The nanobody in these exercises covers a surface of a YbaB/EbfC family nucleoid-associated protein from Planctomycetota where a helix lies beside a strand. All structures and binding outcomes here come from computation, and none is measured.

Target sequence: MFDKLKAATQMAGMLKDLPKLQAKVEEVRARLAHTKVEGSSGGGAVKAVAFCDMRIDSVMLDPSVFRGLSSGSDADRAYANRLVADAVNDALTRARALMADEVGRAASDSGINLPAGLIDKFT

Starting nanobody: QVQLQESGGGLVQPGGSLRLSCAASGSISSLRKMGWYRQPPGKQREWVATITNKGRLSYADSVKGRFAISRDNAKNTVYLQMNDLKPEDTAVYYCNAVSYYGDSWGQGTQVTVSS

In silico complex, binder last:
Amino acid sequence: MFDKLKAATQMAGMLKDLPKLQAKVEEVRARLAHTKVEGSSGGGAVKAVAFCDMRIDSVMLDPSVFRGLSSGSDADRAYANRLVADAVNDALTRARALMADEVGRAASDSGINLPAGLIDKFT
Amino acid sequence: QVQLQESGGGLVQPGGSLRLSCAASGSISSLRKMGWYRQPPGKQREWVATITNKGRLSYADSVKGRFAISRDNAKNTVYLQMNDLKPEDTAVYYCNAVSYYGDSWGQGTQVTVSS
Repeated sequence: MFDKLKAATQMAGMLKDLPKLQAKVEEVRARLAHTKVEGSSGGGAVKAVAFCDMRIDSVMLDPSVFRGLSSGSDADRAYANRLVADAVNDALTRARALMADEVGRAASDSGINLPAGLIDKFT
Repeated sequence: QVQLQESGGGLVQPGGSLRLSCAASGSISSLRKMGWYRQPPGKQREWVATITNKGRLSYADSVKGRFAISRDNAKNTVYLQMNDLKPEDTAVYYCNAVSYYGDSWGQGTQVTVSS
């Protein structure tokens, strides 16, 4: 059946592209390894910088966070701790999103056709 | 760099309406979403509403049903229609634009709801 032959030909093309895709993924990972992204929480009160290899470079607290801690209350400390965690998680989310986007772009530029969900697994 | 310019703030009576605008310029191709935050007097900046580059809308519980965010792509402008305004909505409203690399903020526009 002509449709079965066309499907088999496309599958063979995709299998040939797997080593090429893996090479592109490693190229993108190498290019982005030291790329920084920035997340934030509390409307900018806490910022976190992450590398695209998921390491945290820094966390920056606006002076207003320190002033909010001057009361010494447990509630204020818990809120500040939550702001720090939220900023870090936001930075990591942005790092993952950038990696997935760049891998998808590189694959598309090389003629490799992948479902979006599969790109996430390589990154 | 993305530059954001807010407008449309002012003084309004309780129950009234205002429409805020935020025009974006500069390196706007990297933007993933835009939105609004507000800072009530003496309080921390809090999130209000977001619109993504694909058009998904999100709202804080305190404004759901009263505020509507929208975008005019031709003008690179995001709007916040604020209806049924209450005194607790009094704040400086900031436009926010998000990329992978960080956020951009406007200078803010004052909204005062007072009889």

Numbering is sequential along each chain, with no antibody scheme, and residues belong to the nanobody unless marked as the target's. Each variant is built from and compared with the incumbent, the best design so far.

## Position 103

What happens when Asp103, in CDR3, changes to Tyr?

Prediction: The variant is inferior by the score, so the starting design stays. Asp103 forms a salt bridge with target Arg94, whereas the Tyr variant has no reliable pose. Losing that charge pairing is the likely cause.

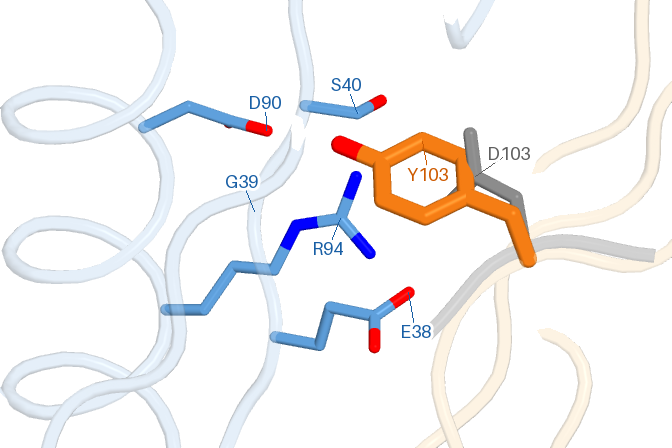
Asp103 to Tyr, overlaid on the earlier pose, with the old side chain gray, the new one orange and target residues, including Asp90 and Arg94, blue. These views use one predicted model apiece and draw its polar contacts as dashes; the description keeps to bonds found in a majority of the models.

## Position 102

How does Gly102 to Thr, also in CDR3, fare?

Prediction: It too is inferior by the score and is dropped. Gly102 only grazes target Glu38 and Arg94, yet Thr leaves the placement uncertain. A branched side chain may crowd the loop or restrict its backbone.

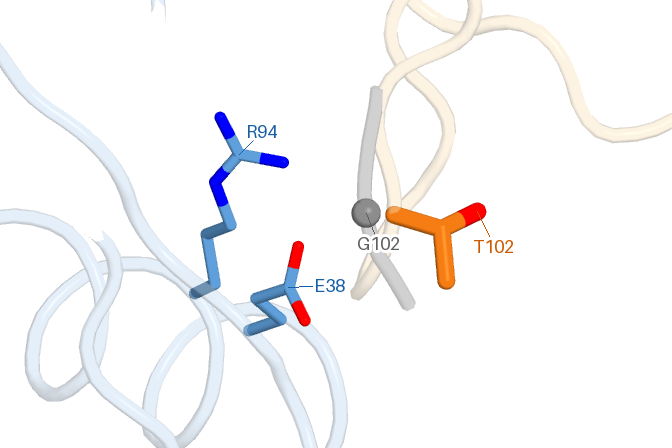
Gly102 to Thr, overlaid on the earlier pose, near target Glu38 and Arg94.

## Position 32

What follows from Arg32 to Leu in CDR1?

Prediction: Superior by the score, this variant becomes the incumbent. Arg32 sits near target Arg94, another positive charge. Leu makes no consistent contact, so the benefit probably comes from relieving repulsion. Tyr100 also gains a backbone-to-backbone hydrogen bond with target Glu38.

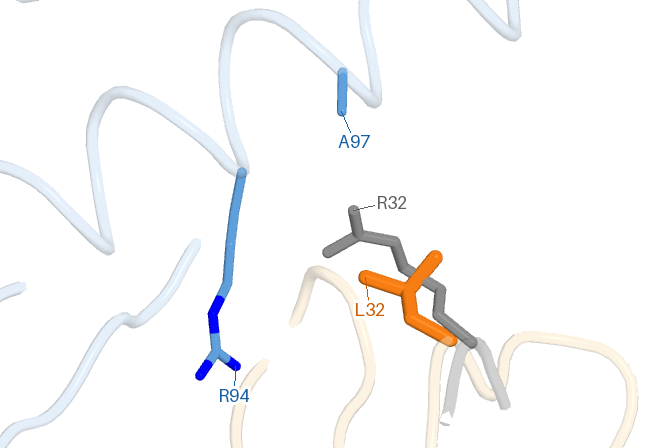
Arg32 to Leu, with target Arg94 and Ala97.

## Position 99

What is the effect of Ser99 to Lys in CDR3?

Prediction: The score rates it superior, and Lys99 is carried forward. Both residues hydrogen-bond to target Arg94 through their backbone, so the effect seems indirect. Tyr101 leaves target Leu98 to lie against target Lys36, Val37 and Glu38 on the strand. Meanwhile, Arg45 stops packing against target Gly43, and Asp103 loses a hydrogen bond to target Ser40.

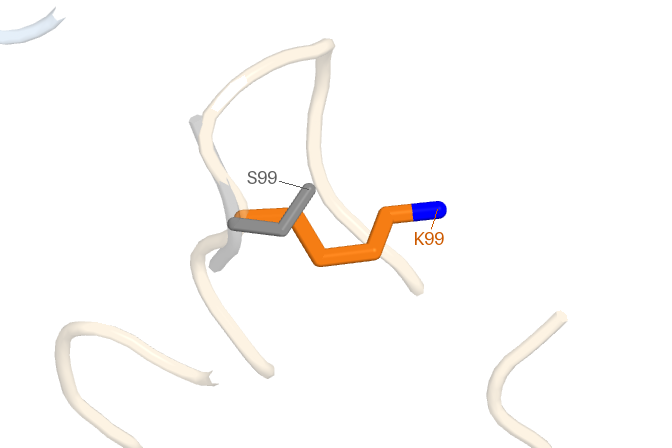
Ser99 to Lys, with no target residue near enough to draw.

## Position 100

How does Tyr100 to Val, in CDR3, compare?

Prediction: It is far inferior by the score, and Tyr stays. Tyr100 spans strand and helix: its backbone bonds to target Glu38, while it rests on target Ala97 and Leu98 and hydrogen-bonds to target Asp101. Val, which yields no dependable pose, may lack the necessary reach.

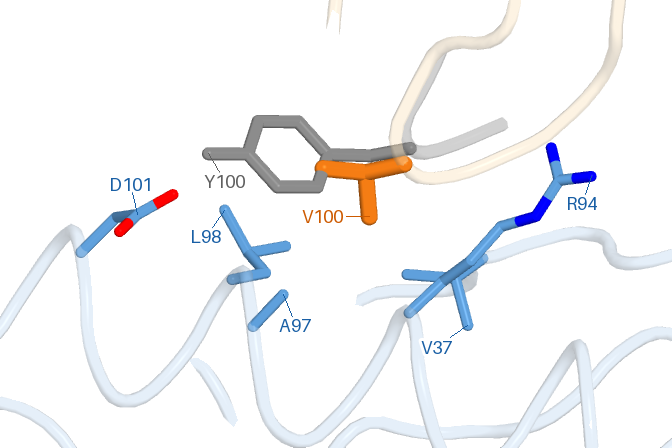
Tyr100 to Val, overlaid on the earlier pose, near target Ala97, Leu98 and Asp101.

## Position 101

What does Tyr101 to Phe do in CDR3?

Prediction: The two are about level by the score, and the incumbent stands. Phe keeps the packing against target Lys36, Val37 and Glu38, losing only that with target Val49. The hydroxyl appears dispensable.

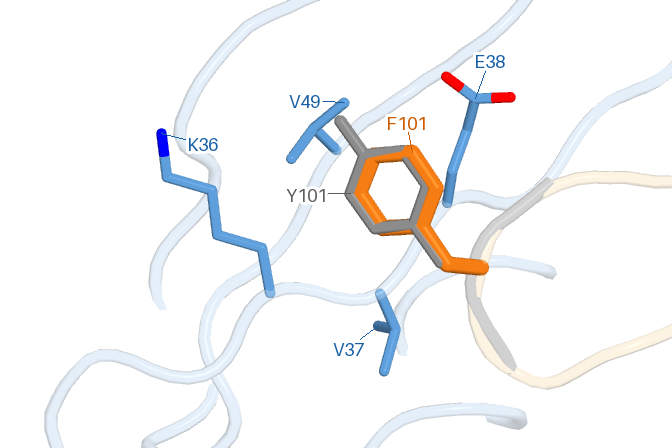
Tyr101 to Phe, with target Lys36, Val37, Glu38 and Val49.

## Positions 53 and 98

What comes of pairing Asn53 to Ser in CDR2 with Val98 to Gly in CDR3?

Prediction: The pair is superior by the score, and both are kept. Position 53 has no lasting contact before or after, and position 98 only brushes target Arg94 either way.

The gains are in CDR1: Leu32 settles against target Ala97, and Lys33 forms a salt bridge with target Asp90, although it also nears the like-charged target Arg94. Tyr101 loses target Val49. Smaller side chains may let the loops settle differently, but neither substitution can be credited alone.

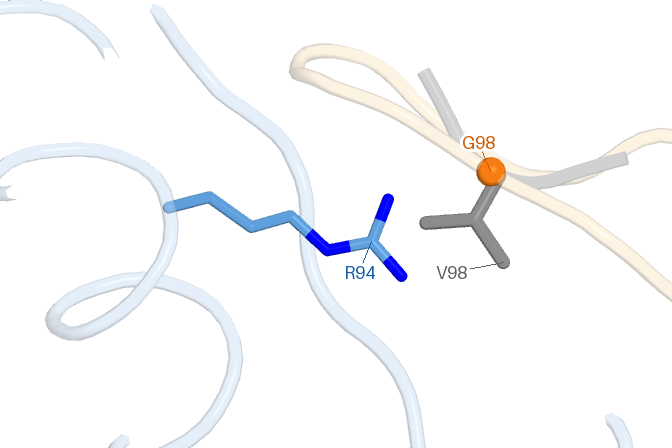
Val98 to Gly, with target Arg94.

## Position 102, asparagine

Where does Gly102 to Asn stand?

Prediction: By the score it is far inferior, and Gly remains. The Gly102 backbone now hydrogen-bonds to both the target Glu38 backbone and target Arg94. Asn gives no convincing pose, perhaps because a side chain obstructs so close an approach.

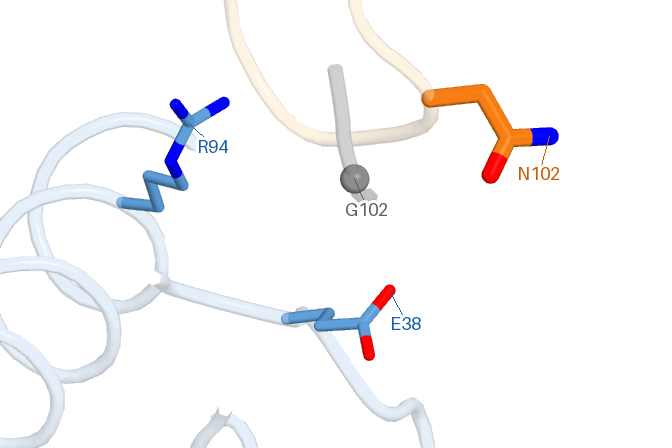
Gly102 to Asn, with target Glu38 and Arg94.

## Position 100, lysine

What results from Tyr100 to Lys?

Prediction: The variant is far inferior by the score and is discarded. Lys is long and could in principle pair with target Asp101, yet no credible pose replaces Tyr's grip on helix and strand. Length and positive charge apparently do not suffice.

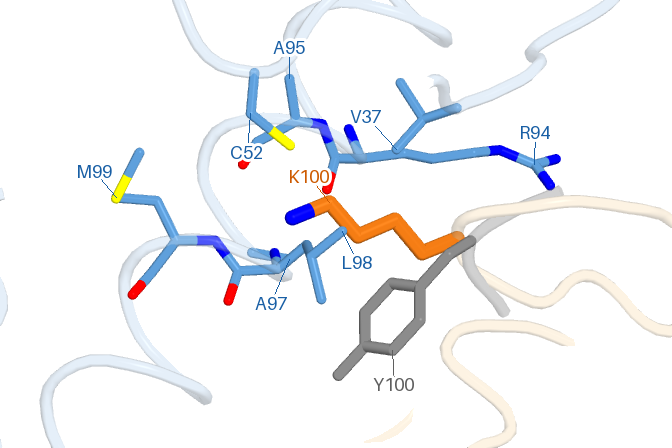
Tyr100 to Lys, overlaid on the earlier pose, near target Val37, Ala97 and Leu98.

## Position 100, glycine

And Tyr100 to Gly?

Prediction: This is also far inferior by the score, leaving Tyr in place. Gly could still offer a backbone bond to target Glu38, but has nothing to lay against target Ala97 and Leu98. The pose becomes uncertain, suggesting that the side chain helps anchor the loop.

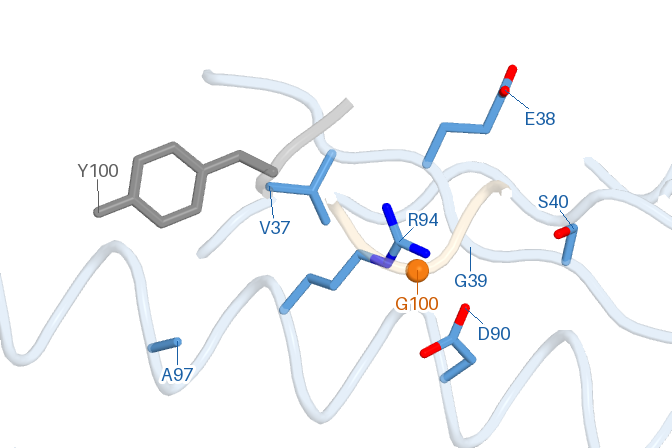
Tyr100 to Gly, overlaid on the earlier pose, near target Val37, Glu38 and Ala97.

## Position 98

How does the design respond to Gly98 to Lys?

Prediction: The score marks it far inferior, so Gly98 stays. Gly makes only glancing contact with target Arg94, and the Lys variant cannot be placed reliably. Since Val was accommodated earlier, the trouble may be Lys's length or its positive charge beside that arginine.

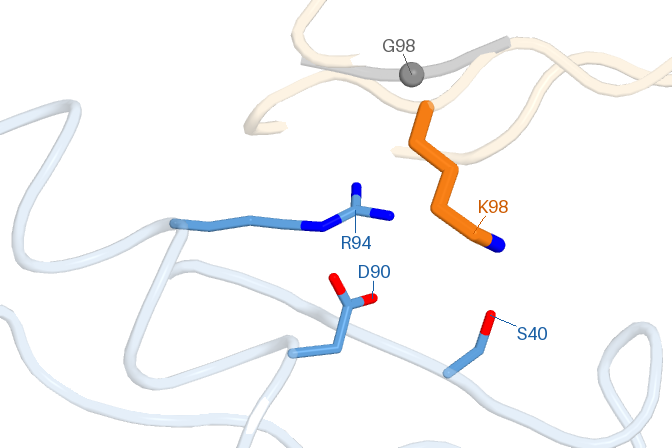
Gly98 to Lys, overlaid on the earlier pose, near target Asp90 and Arg94.

## Position 101, glutamate

What about Tyr101 to Glu?

Prediction: Far inferior by the score, it is set aside. The Tyr ring lies along target Lys36, Val37 and Glu38, while Glu produces no trustworthy pose. It probably forfeits that flat packing surface and may repel target Glu38.

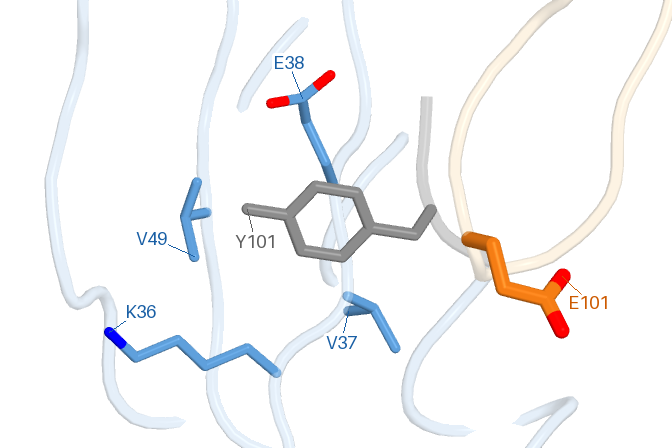
Tyr101 to Glu, overlaid on the earlier pose, near target Lys36, Val37 and Glu38.

## Positions 33 and 101

How do Lys33 to Leu in CDR1 and Tyr101 to Lys fare together?

Prediction: The combination is far inferior by the score, and neither is kept. It removes the salt bridge to target Asp90 and the ring on the target's strand, leaving no dependable pose. Any relief of repulsion between Lys33 and target Arg94 fails to compensate, and the blame cannot be apportioned.

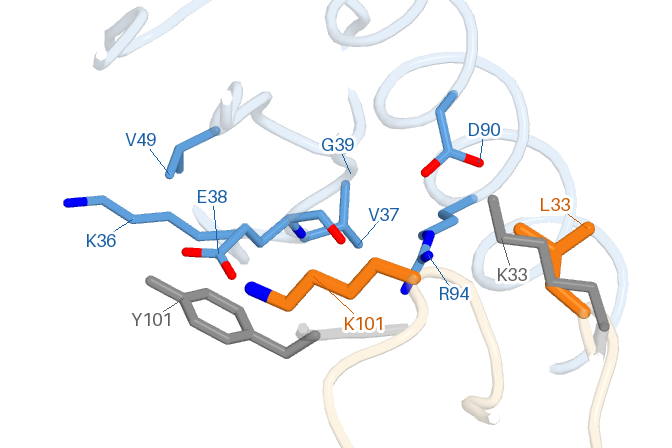
Lys33 to Leu and Tyr101 to Lys, overlaid on the earlier pose, near target Glu38, Asp90 and Arg94.

## Position 102, serine

What does Gly102 to Ser bring?

Prediction: It proves far inferior by the score, and Gly is retained. The backbone bonds to target Glu38 and Arg94 give way to an uncertain pose. With Thr, Asn and even small Ser all losing, this spot seems to need glycine's compactness or backbone freedom.

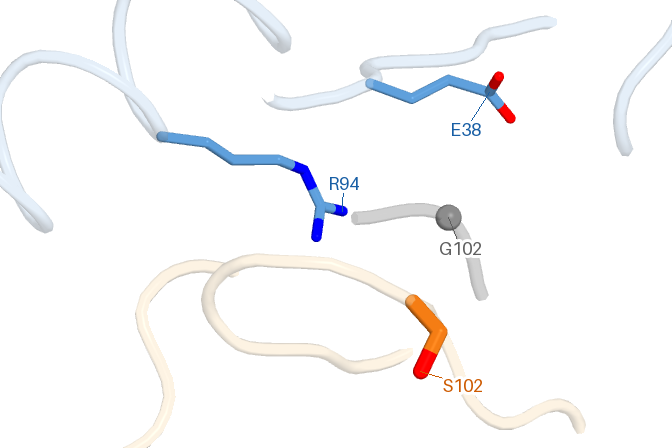
Gly102 to Ser, with target Glu38 and Arg94.

## Position 32, alanine

What is the outcome of Leu32 to Ala?

Prediction: Ala is far inferior by the score, so Leu stays. Leu32 by now packs against target Arg94 and Ala97. Ala gives no reliable pose and is probably too short to cover that stretch of helix, so avoiding positive charge is not enough.

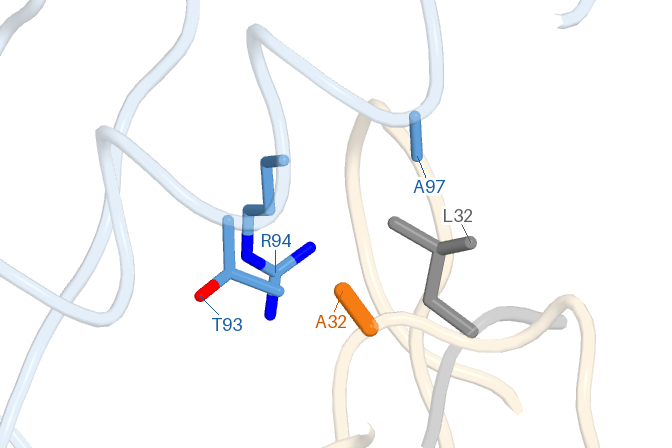
Leu32 to Ala, with target Thr93, Arg94 and Ala97.

## Position 32, proline

How does Leu32 to Pro compare?

Prediction: The incumbent holds, with Pro far inferior by the score. No convincing placement replaces Leu's packing on target Arg94 and Ala97. Pro also has little reach, and its rigid ring may distort CDR1.

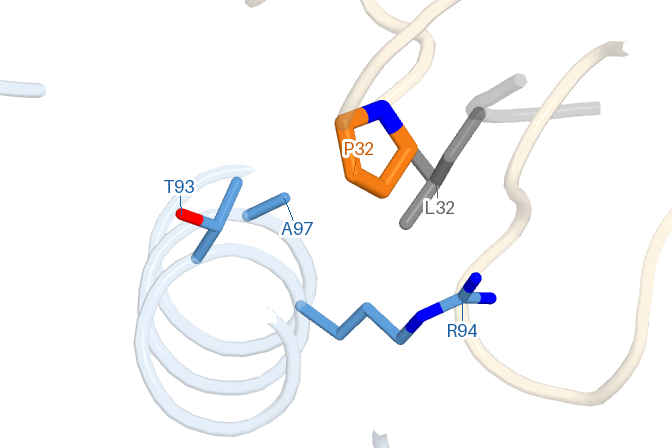
Leu32 to Pro, with target Thr93, Arg94 and Ala97.

## Position 100, tryptophan

What happens with Tyr100 to Trp?

Prediction: By the score, Trp is far inferior and is dropped. Although aromatic, it leaves the pose unresolved. Its broader ring may fit poorly against target Ala97 and Leu98, and it lacks the hydroxyl that Tyr can offer target Asp101.

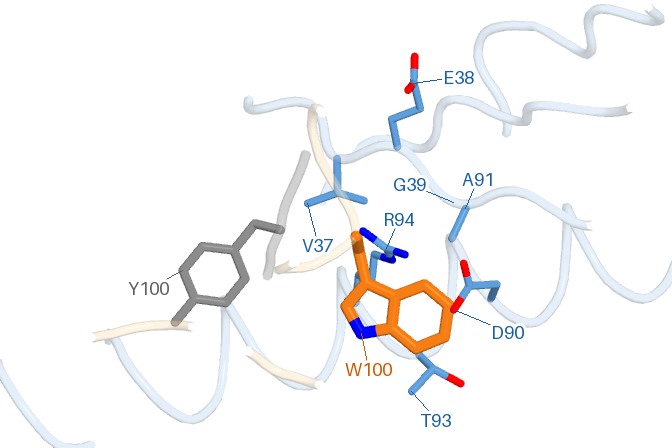
Tyr100 to Trp, overlaid on the earlier pose, near target Val37, Glu38 and Arg94.

## Position 100, arginine

Where does Tyr100 to Arg stand?

Prediction: Arg is superior by the score and takes over as incumbent. It keeps the backbone pairing with target Glu38, but trades Tyr's helix contacts for packing on target Val37 and a hydrogen bond to the target Lys36 backbone.

The pose shifts. Leu32 gains packing on target Leu98, Lys33 on target Arg94, and framework Gln44 on target Tyr79. Framework Tyr37 and Arg45 come off target Gly43, and Tyr101 off target Val37. Arg's flat, hydrogen-bonding tip may permit a fit that Lys cannot, though the contacts do not fully explain the difference.

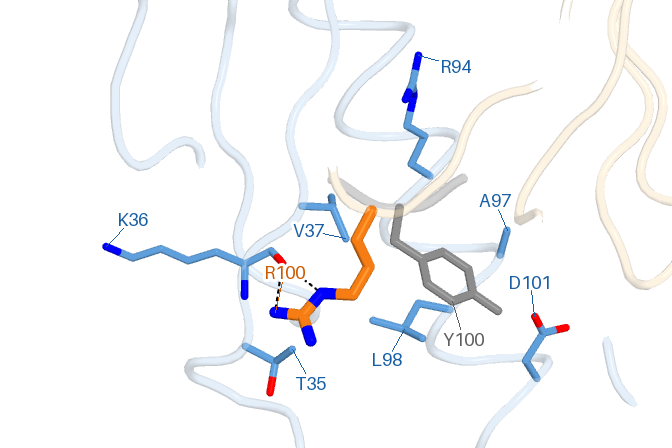
Tyr100 to Arg, with target Lys36, Val37, Ala97, Leu98 and Asp101.

## What the target asks of a binder

The best design carries Arg32 to Leu, Asn53 to Ser, Val98 to Gly, Ser99 to Lys and Tyr100 to Arg. It is far superior to the start by the score, and its predicted interface is moderately confident.

Final nanobody: QVQLQESGGGLVQPGGSLRLSCAASGSISSLLKMGWYRQPPGKQREWVATITSKGRLSYADSVKGRFAISRDNAKNTVYLQMNDLKPEDTAVYYCNAGKRYGDSWGQGTQVTVSS

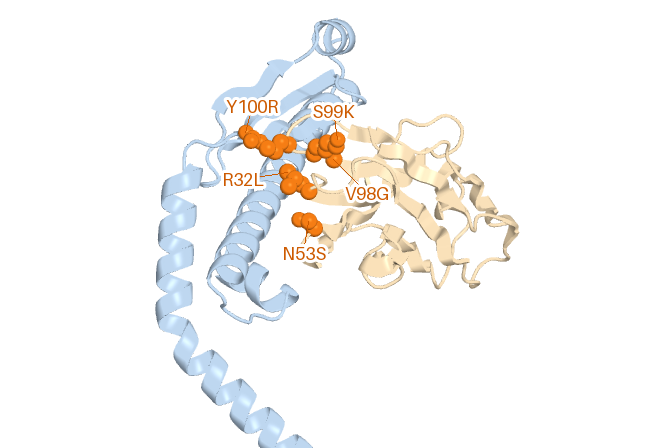
The final complex, with the target pale blue, the nanobody pale orange and the changed side chains as orange spheres.

On the target's helix, the predictions favor surrounding Arg94 with a salt bridge from nanobody Asp103 and backbone hydrogen bonds from Lys99 and Gly102. They favor a sizeable hydrophobic side chain at position 32, where Leu covers target Arg94, Ala97 and Leu98. Lys33 pairs with target Asp90, though it is never changed alone.

Along the target's strand, they favor Arg at position 100, with Tyr second, and an aromatic ring at 101 against target Glu38. CDR2 adds modelled contacts whose individual worth is untested, including Ser53 with target Asp101 and Arg56 with target Asp120.

The predictions argue against any side chain tried at 102, Tyr at 103, Lys at 98 and Glu at 101. They also disfavor Arg, Ala or Pro at 32, and Val, Gly, Lys or Trp at 100.